# Mutating an antibody Fv against a DUF1353 protein

The target is a DUF1353 domain-containing protein from Lentisphaerota: MKIDVHKEDDRGNVYTLLEPLEYMGLTIPAGFESDGASVPRFFWQLVFPPGDSKALHAAFVHDYIYRTHPAGWTRADADKAFRELLIAGGIPARRANLAYYGVRWFGGGSWKEGKK

The starting Fv, numbered sequentially along each chain, is: VH: QVQLQQSDAELVKPGASVKISCKASGYTVTSGLLHWAKQKPEQGLEWIGYILPSKGKTKYNEKFKGKATLTADKSSSTAYMQLNSLTSEDSAVYFCKRNNNKHWGQGTTLTVSS VL: DIQMTQSPASLSVSVGETVTITCRASENIHNNVAWYQQKQGKSPQLLVYAATVLEDGVPSRFSGSGSGTQYSLKINSLQSEDFGSYYCQHQYNLQWTFGGGTRLEIK

Backbone model:
Amino acid sequence: MKIDVHKEDDRGNVYTLLEPLEYMGLTIPAGFESDGASVPRFFWQLVFPPGDSKALHAAFVHDYIYRTHPAGWTRADADKAFRELLIAGGIPARRANLAYYGVRWFGGGSWKEGKK
Amino acid sequence: QVQLQQSDAELVKPGASVKISCKASGYTVTSGLLHWAKQKPEQGLEWIGYILPSKGKTKYNEKFKGKATLTADKSSSTAYMQLNSLTSEDSAVYFCKRNNNKHWGQGTTLTVSS
Amino acid sequence: DIQMTQSPASLSVSVGETVTITCRASENIHNNVAWYQQKQGKSPQLLVYAATVLEDGVPSRFSGSGSGTQYSLKINSLQSEDFGSYYCQHQYNLQWTFGGGTRLEIK
Repeated sequence: MKIDVHKEDDRGNVYTLLEPLEYMGLTIPAGFESDGASVPRFFWQLVFPPGDSKALHAAFVHDYIYRTHPAGWTRADADKAFRELLIAGGIPARRANLAYYGVRWFGGGSWKEGKK
Repeated sequence: QVQLQQSDAELVKPGASVKISCKASGYTVTSGLLHWAKQKPEQGLEWIGYILPSKGKTKYNEKFKGKATLTADKSSSTAYMQLNSLTSEDSAVYFCKRNNNKHWGQGTTLTVSS
Repeated sequence: DIQMTQSPASLSVSVGETVTITCRASENIHNNVAWYQQKQGKSPQLLVYAATVLEDGVPSRFSGSGSGTQYSLKINSLQSEDFGSYYCQHQYNLQWTFGGGTRLEIK
């Protein structure tokens, strides 16, 4: 996965996908920006430690689904994919589960705003 | 409000060069991918290229290689497009656009006339 | 490079009619299509992205559809403020291509 990172004052680190990313029938386009906005901030320390890329795949997929509401994908589907991708990326299962519960319980607001 | 503010319209002679600027007001958006496009009234929109300021990487539509040069200054939140060896075919409105943003710059009209 | 073929090039229609504008991509772009409206002398304005997602503030009479290589923008019950030019654009990769445009004129 080829990415770029830059900082924005109001968003922190913003990650840009430099090639299309395929996941379970979805294609996330090159140029898509992920900032973890679909994940409640107080859960960021569990999955987005400084200088660590283990959660980037999960973040791109989760942000994309939350933002675009692709056909056949529910918020619950996105949250399950988030947990699985965190684990596959090397995040310990206990931390991945806590992050999963975080988006299950607190992600509804981001989901409602995401069609932007 | 975050906006992309482009430099003013230019009237230039054939053979000259021009440098068009694109600045983000609010200073939050100029580090990301920035695209440039050309529009002649009769031809619609043409993609010129992009710049990735963090890496200094550029990519150009083959049609514009040698014509356009994209640069950026992150400290001033400003991107630039230089157009060389101007002819009447370069008369157009030029836009900058953030990759994952709905915002376009307001456009810069370039008129190449003797 | 991915080519975008947009049709029709122009339309002359009456207020209240339904209009459909189409774009064909030269290869599968996986719903990564944006649609823009442009009034003369103005910047393009985003209407739809990801083929079907309506941008905030865009009237619900606009809708996007399609998959694979075939995409459409539909305007139900055309209003007088809808005249102008319309463009499709693929966003699948960083080498953007725009459709040739559709000029929509009110009869």

All structures here are predicted, and every verdict on binding is computed from their interfaces rather than measured.

## 1. VL Asn93Thr

If VL Asn93Thr is introduced, binding is predicted to improve. In CDR-L3, asparagine only grazes the target's Ala30, while threonine grazes both Ala30 and Pro20. Such light contacts do little to explain the gain. This candidate becomes the incumbent.

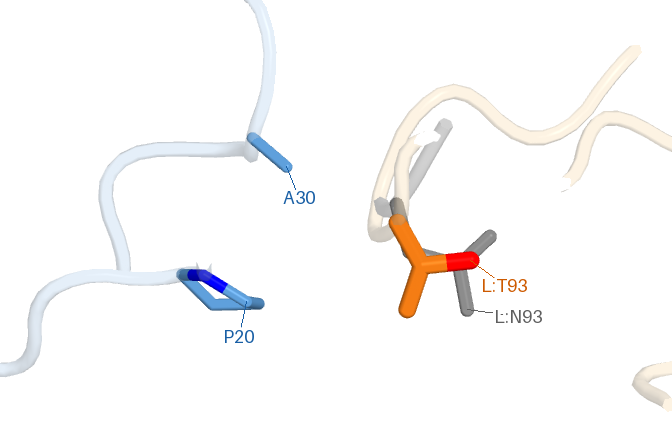
VL Asn93Thr beside target Pro20 and Ala30, with the old side chain gray, the new one orange and target residues blue. In every panel, a dashed line is a polar contact in that particular model; the text follows the consensus of the predictions, so the two can differ.

## 2. VL Asn32His

The predicted affinity of the VL Asn32His variant falls behind the incumbent's. Histidine keeps this CDR-L1 position against target Pro29 and adds a hydrogen bond to the Thr27 backbone. However, the pose shifts: VL Thr93 settles on target Pro20, while VH Asn99 and VL Val53 lose their packing on target Gly31 and Thr68. Those losses may outweigh the new bond.

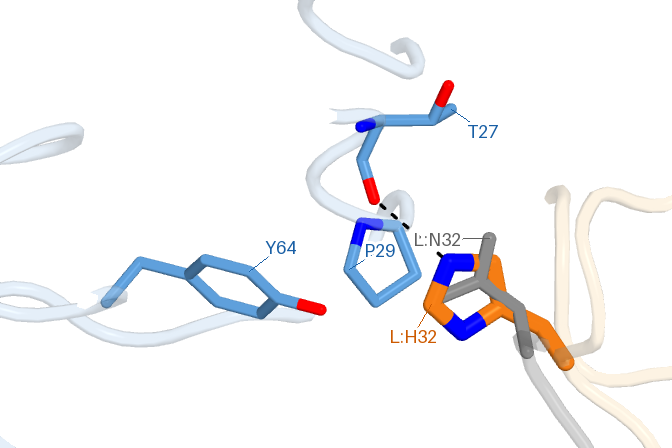
VL Asn32His with target Thr27, Pro29 and Tyr64.

## 3. VH Gly32Lys and VL Val53Leu

The computation predicts weaker binding for VH Gly32Lys with VL Val53Leu. The CDR-H1 lysine forms a salt bridge with target Glu33, but the CDR-L2 leucine leaves target Thr68 and only brushes Lys115. The Fv shifts, so that VH Leu52 and Ser54 trade target Asp4 for His6. The salt bridge apparently cannot offset the rearrangement, although neither mutation can be blamed alone.

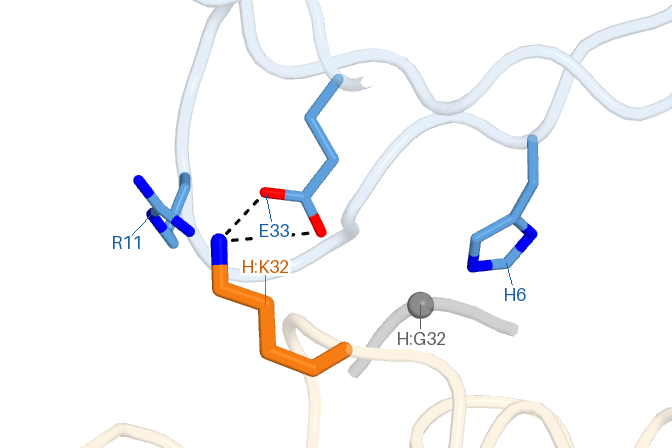
VH Gly32Lys with target His6, Arg11 and Glu33.

## 4. VH Arg98Phe

In predicted binding, VH Arg98Phe is a long step backward. The CDR-H3 arginine forms a salt bridge with Glu8 on a target strand, which an uncharged ring cannot replace. No reliable pose emerges for the variant, suggesting that this charge pair helps anchor the Fv.

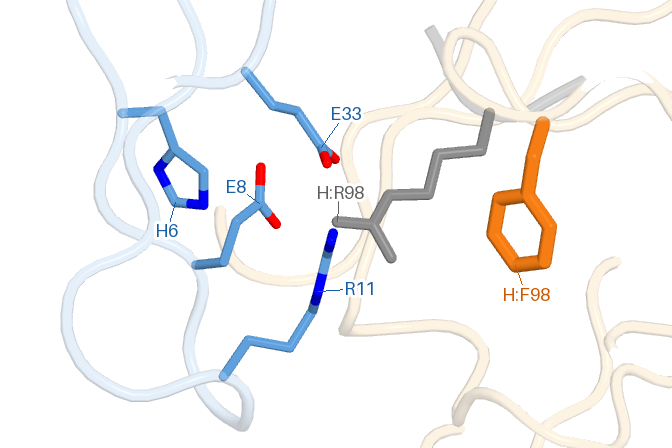
VH Arg98Phe with target His6, Glu8, Arg11 and Glu33.

## 5. VL Thr93Ile

With VL Thr93Ile, binding is expected to weaken. Isoleucine rests firmly on target Pro20, which threonine only skims, so the contacts do not explain the loss. A small polar residue may suit this edge of the interface better than a larger hydrophobic one.

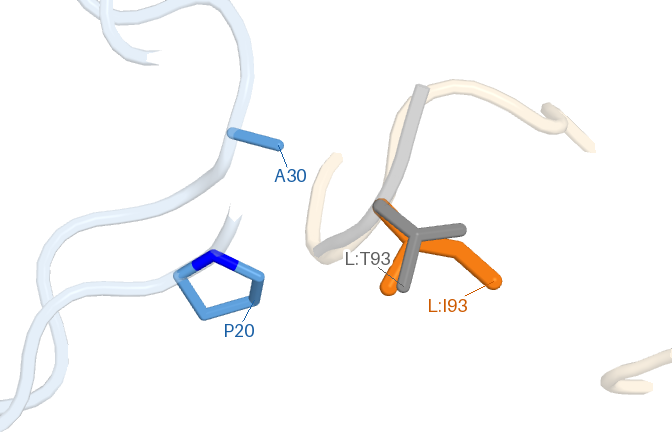
VL Thr93Ile with target Pro20 and Ala30.

## 6. VH Leu52Val

The VH Leu52Val variant comes out far behind the incumbent in modelled affinity. This CDR-H2 leucine lies against both Asp4 and Leu18 of the target. Valine, one carbon smaller, keeps only Asp4, so the likely cost is the lost hydrophobic contact with Leu18.

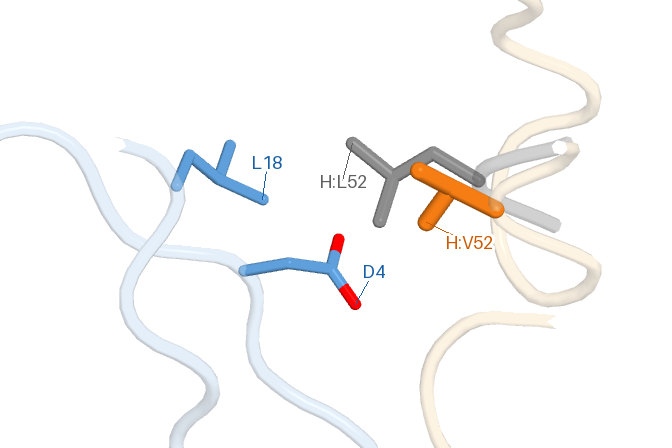
VH Leu52Val with target Asp4 and Leu18.

## 7. VL Tyr92Leu

Our screen predicts that VL Tyr92Leu strengthens binding. Leucine keeps the CDR-L3 tyrosine's packing on target Pro20 and its main-chain hydrogen bond with Ala30, but no longer reaches Thr27. Target Thr27 then loses a hydrogen bond with VL His30 and gains one, through its backbone, with VL Asn32. Removing the ring may let CDR-L1 sit more favorably on this strand. The candidate becomes the incumbent.

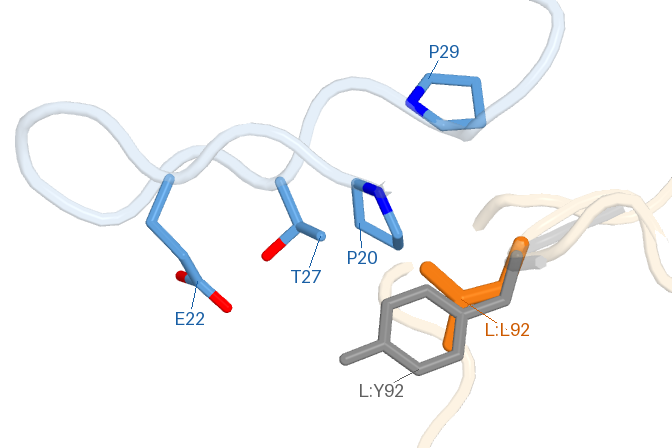
VL Tyr92Leu with target Pro20, Glu22, Thr27 and Pro29.

## 8. VH Asn100Arg and VL Asn32His

For computed binding, VH Asn100Arg with VL Asn32His is neither a gain nor a loss. The CDR-H3 arginine stays against target Gly31 but gives up the bond to its backbone, while histidine reproduces the asparagine's contacts with target Thr27 and Pro29. VL His30 regains its bond to Thr27, and CDR-L2 loses its packing on target Thr68. These changes may cancel, and the incumbent stays.

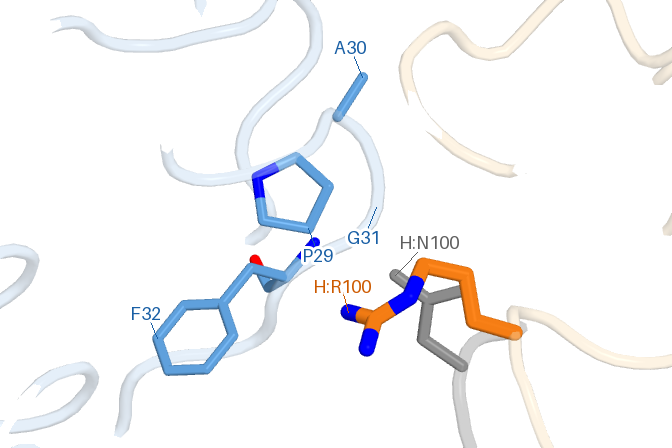
VH Asn100Arg with target Pro29, Ala30, Gly31 and Phe32.

## 9. VH Asn99Asp and VL Asn32Arg

If VH Asn99Asp and VL Asn32Arg enter together, binding is predicted to weaken sharply. Both asparagines hydrogen-bond to the target backbone, at Gly31 and Thr27 respectively. The variant yields no dependable pose. Aspartate lacks the amide's hydrogen-bond donor and arginine is much longer, so either could be responsible.

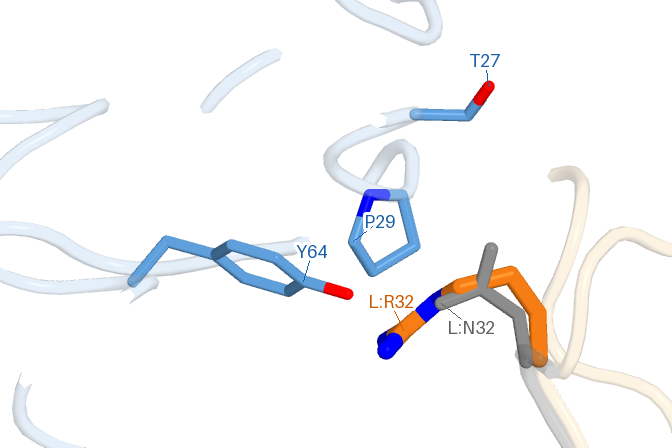
VL Asn32Arg laid onto the earlier design's pose, with target Thr27, Pro29 and Tyr64.

## 10. VL Leu92Phe

Set against the incumbent, the VL Leu92Phe variant trails badly in predicted affinity. Phenylalanine keeps the contacts with target Pro20 and Ala30 and reaches Thr27, as tyrosine does, while VL Asn32 loses its bond to the Thr27 backbone. That both aromatic residues fare worse than leucine suggests that a ring here gets in the way of that bond.

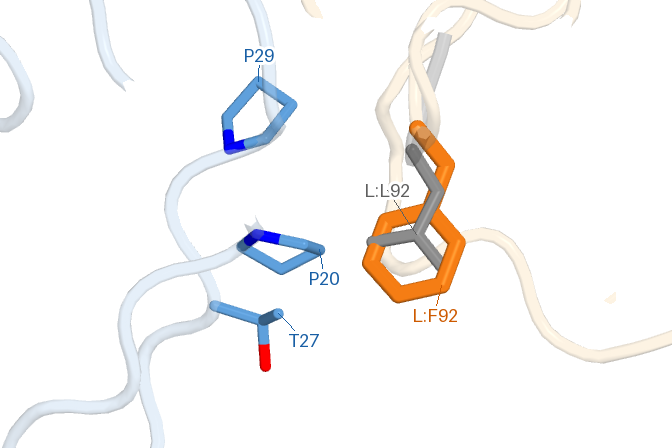
VL Leu92Phe with target Pro20, Thr27 and Pro29.

## 11. VL Leu94Glu

The screen predicts much weaker binding for VL Leu94Glu. This CDR-L3 leucine covers Leu18 and Ala30 in the target's loops, whereas glutamate hardly meets them. A carboxylate is probably a poor partner for this nonpolar patch, and a new hydrogen bond from VH Asn100 to target Glu33 does not compensate.

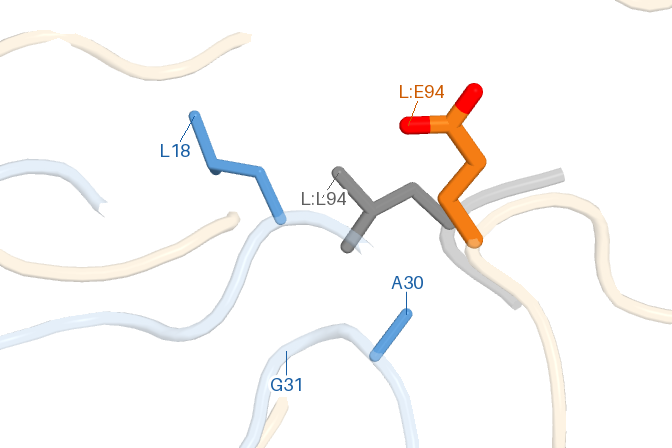
VL Leu94Glu with target Leu18, Ala30 and Gly31.

## 12. VH Asn99His and VL Leu94Phe

In modelled binding, VH Asn99His with VL Leu94Phe is a major setback. Rings replace the asparagine bonded to target Gly31 and the leucine resting on target Leu18 and Ala30, and the complex cannot be placed with confidence. Crowding is plausible, but the two effects cannot be separated.

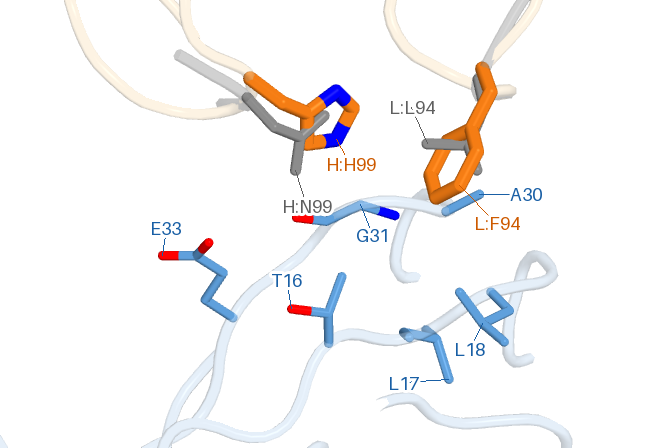
VL Leu94Phe and VH Asn99His with target Thr16, Leu18, Ala30, Gly31 and Glu33.

## 13. VH Gly32Ala

If VH Gly32Ala is introduced, binding is expected to stay about the same. The added methyl turns a glancing contact with target His6 into packing, and VH Arg98 gains a salt bridge with target Glu33. The extra contacts bring no clear benefit, and glycine is retained.

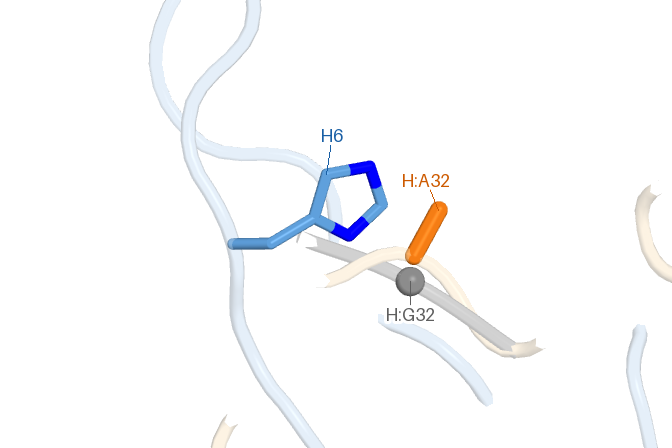
VH Gly32Ala with target His6.

## 14. VL Thr93Asp

The computed affinity of the VL Thr93Asp variant comes out even with the incumbent's. Like threonine, aspartate only skirts target Pro20 and Ala30, which may be why a charge is tolerated here. Threonine stays.

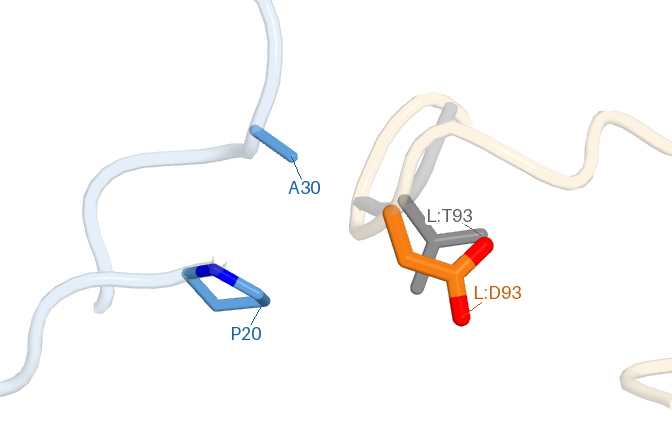
VL Thr93Asp with target Pro20 and Ala30.

## 15. VH Ser31His and VL Tyr49Phe

Our computation predicts stronger binding for VH Ser31His with VL Tyr49Phe. The CDR-H1 histidine lies against target His6, as serine does, but offers a broader surface. The framework phenylalanine still grazes target Thr68 and loses a faint contact with Arg67. In CDR-H3, VH Asn99 gains a hydrogen bond to target Glu33, while VH Asn100 loses its bond to the Gly31 backbone. Neither mutation can be credited alone, and both pass into the new incumbent.

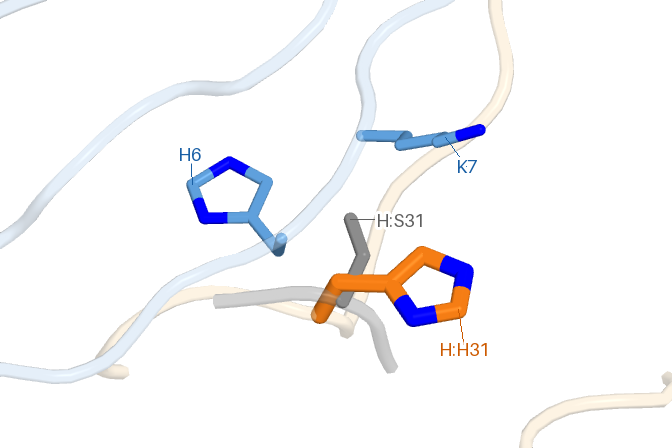
VH Ser31His with target His6 and Lys7.

## 16. VL Val53Thr and VL Leu94Ser

For predicted binding, VL Val53Thr with VL Leu94Ser is a large step backward. Threonine slips off the target's helical Thr68, and serine scarcely reaches target Leu18 and Ala30. VH Arg98 and Asn99 also lose their bonds to target Glu8 and Glu33. The loss of nonpolar packing at VL position 94 echoes the glutamate variant, although either mutation may contribute.

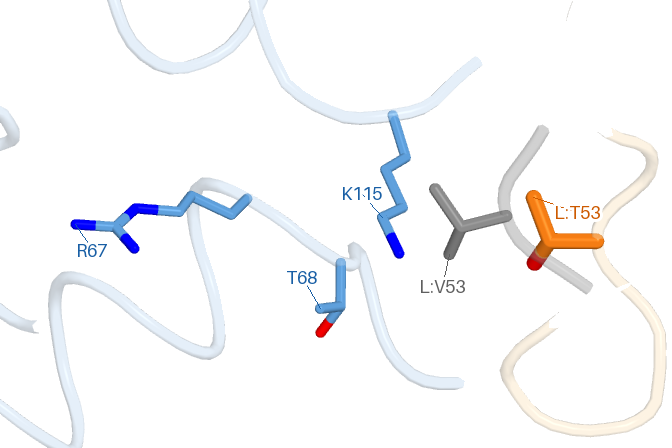
VL Val53Thr with target Arg67, Thr68 and Lys115.

## 17. VH Leu52Ile

With VH Leu52Ile, binding is predicted to remain much the same. Unlike valine, isoleucine spans both Asp4 and Leu18 of the target, suggesting that reach matters more than branching. VH Arg98 adds bonds to target His6 and Glu33 without a clear gain, and leucine is kept.

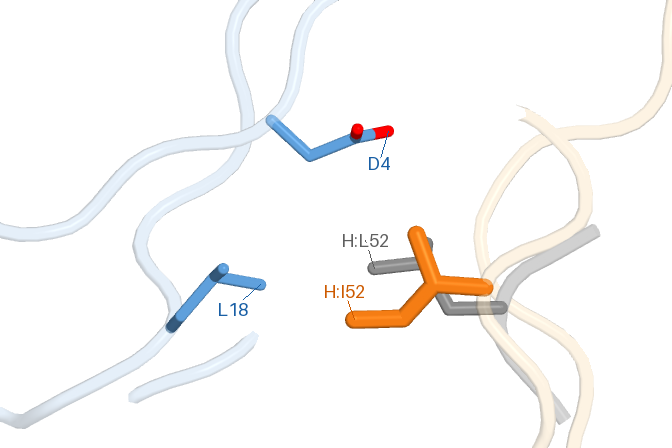
VH Leu52Ile with target Asp4 and Leu18.

## 18. VH Leu33Phe and VH Lys55Leu

The variant with VH Leu33Phe and VH Lys55Leu falls far behind the incumbent in predicted affinity. The CDR-H1 phenylalanine presses on target Thr16, Leu18, Ala30 and Gly31, far more contact than leucine makes, yet VL Leu94 loses its packing on Leu18. In CDR-H2, the lysine's salt bridge with target Asp4 disappears, as does the packing of VH Leu52 there. The ring may displace a useful neighbor, the lost charge may loosen CDR-H2, or both.

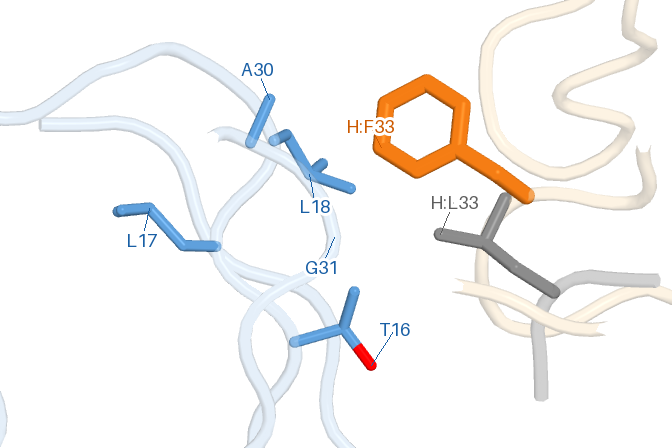
VH Leu33Phe with target Thr16, Leu18, Ala30 and Gly31.

## What this target wants from a binder

The best design is candidate 15, which carries VH Ser31His and VL Tyr49Phe, Tyr92Leu and Asn93Thr. It has a confidently modelled interface and is predicted to bind far better than the starting Fv.

Its sequence is: VH: QVQLQQSDAELVKPGASVKISCKASGYTVTHGLLHWAKQKPEQGLEWIGYILPSKGKTKYNEKFKGKATLTADKSSSTAYMQLNSLTSEDSAVYFCKRNNNKHWGQGTTLTVSS VL: DIQMTQSPASLSVSVGETVTITCRASENIHNNVAWYQQKQGKSPQLLVFAATVLEDGVPSRFSGSGSGTQYSLKINSLQSEDFGSYYCQHQLTLQWTFGGGTRLEIK

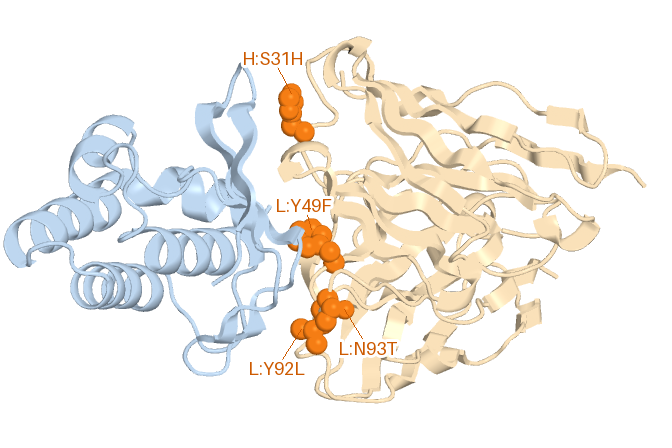
The final complex, with the target pale blue, the binder pale orange and side chains that differ from the start as orange spheres.

The predictions favor aliphatic side chains of the right size on the target's nonpolar loop residues: leucine or isoleucine at VH 52 for Leu18, leucine at VL 94 for Leu18 and Ala30, and leucine at VL 92 for Pro20. They also favor VH Arg98 opposite target Glu8.

With less certainty, since the evidence comes largely from paired mutations, they support keeping VH Lys55 at target Asp4, VL Val53 on target Thr68, and the compact amides of VH Asn99 and VL Asn32 on the target backbone at Gly31 and Thr27. VH His31 with VL Phe49 is favored as a pair, and peripheral VL 93 accepts threonine or aspartate.

The predictions argue against aromatic rings at VL 92, phenylalanine at VH 98, valine at VH 52, isoleucine at VL 93 and polar residues at VL 94. Above all, they discourage adding a contact at the expense of the existing backbone hydrogen bonds and hydrophobic packing.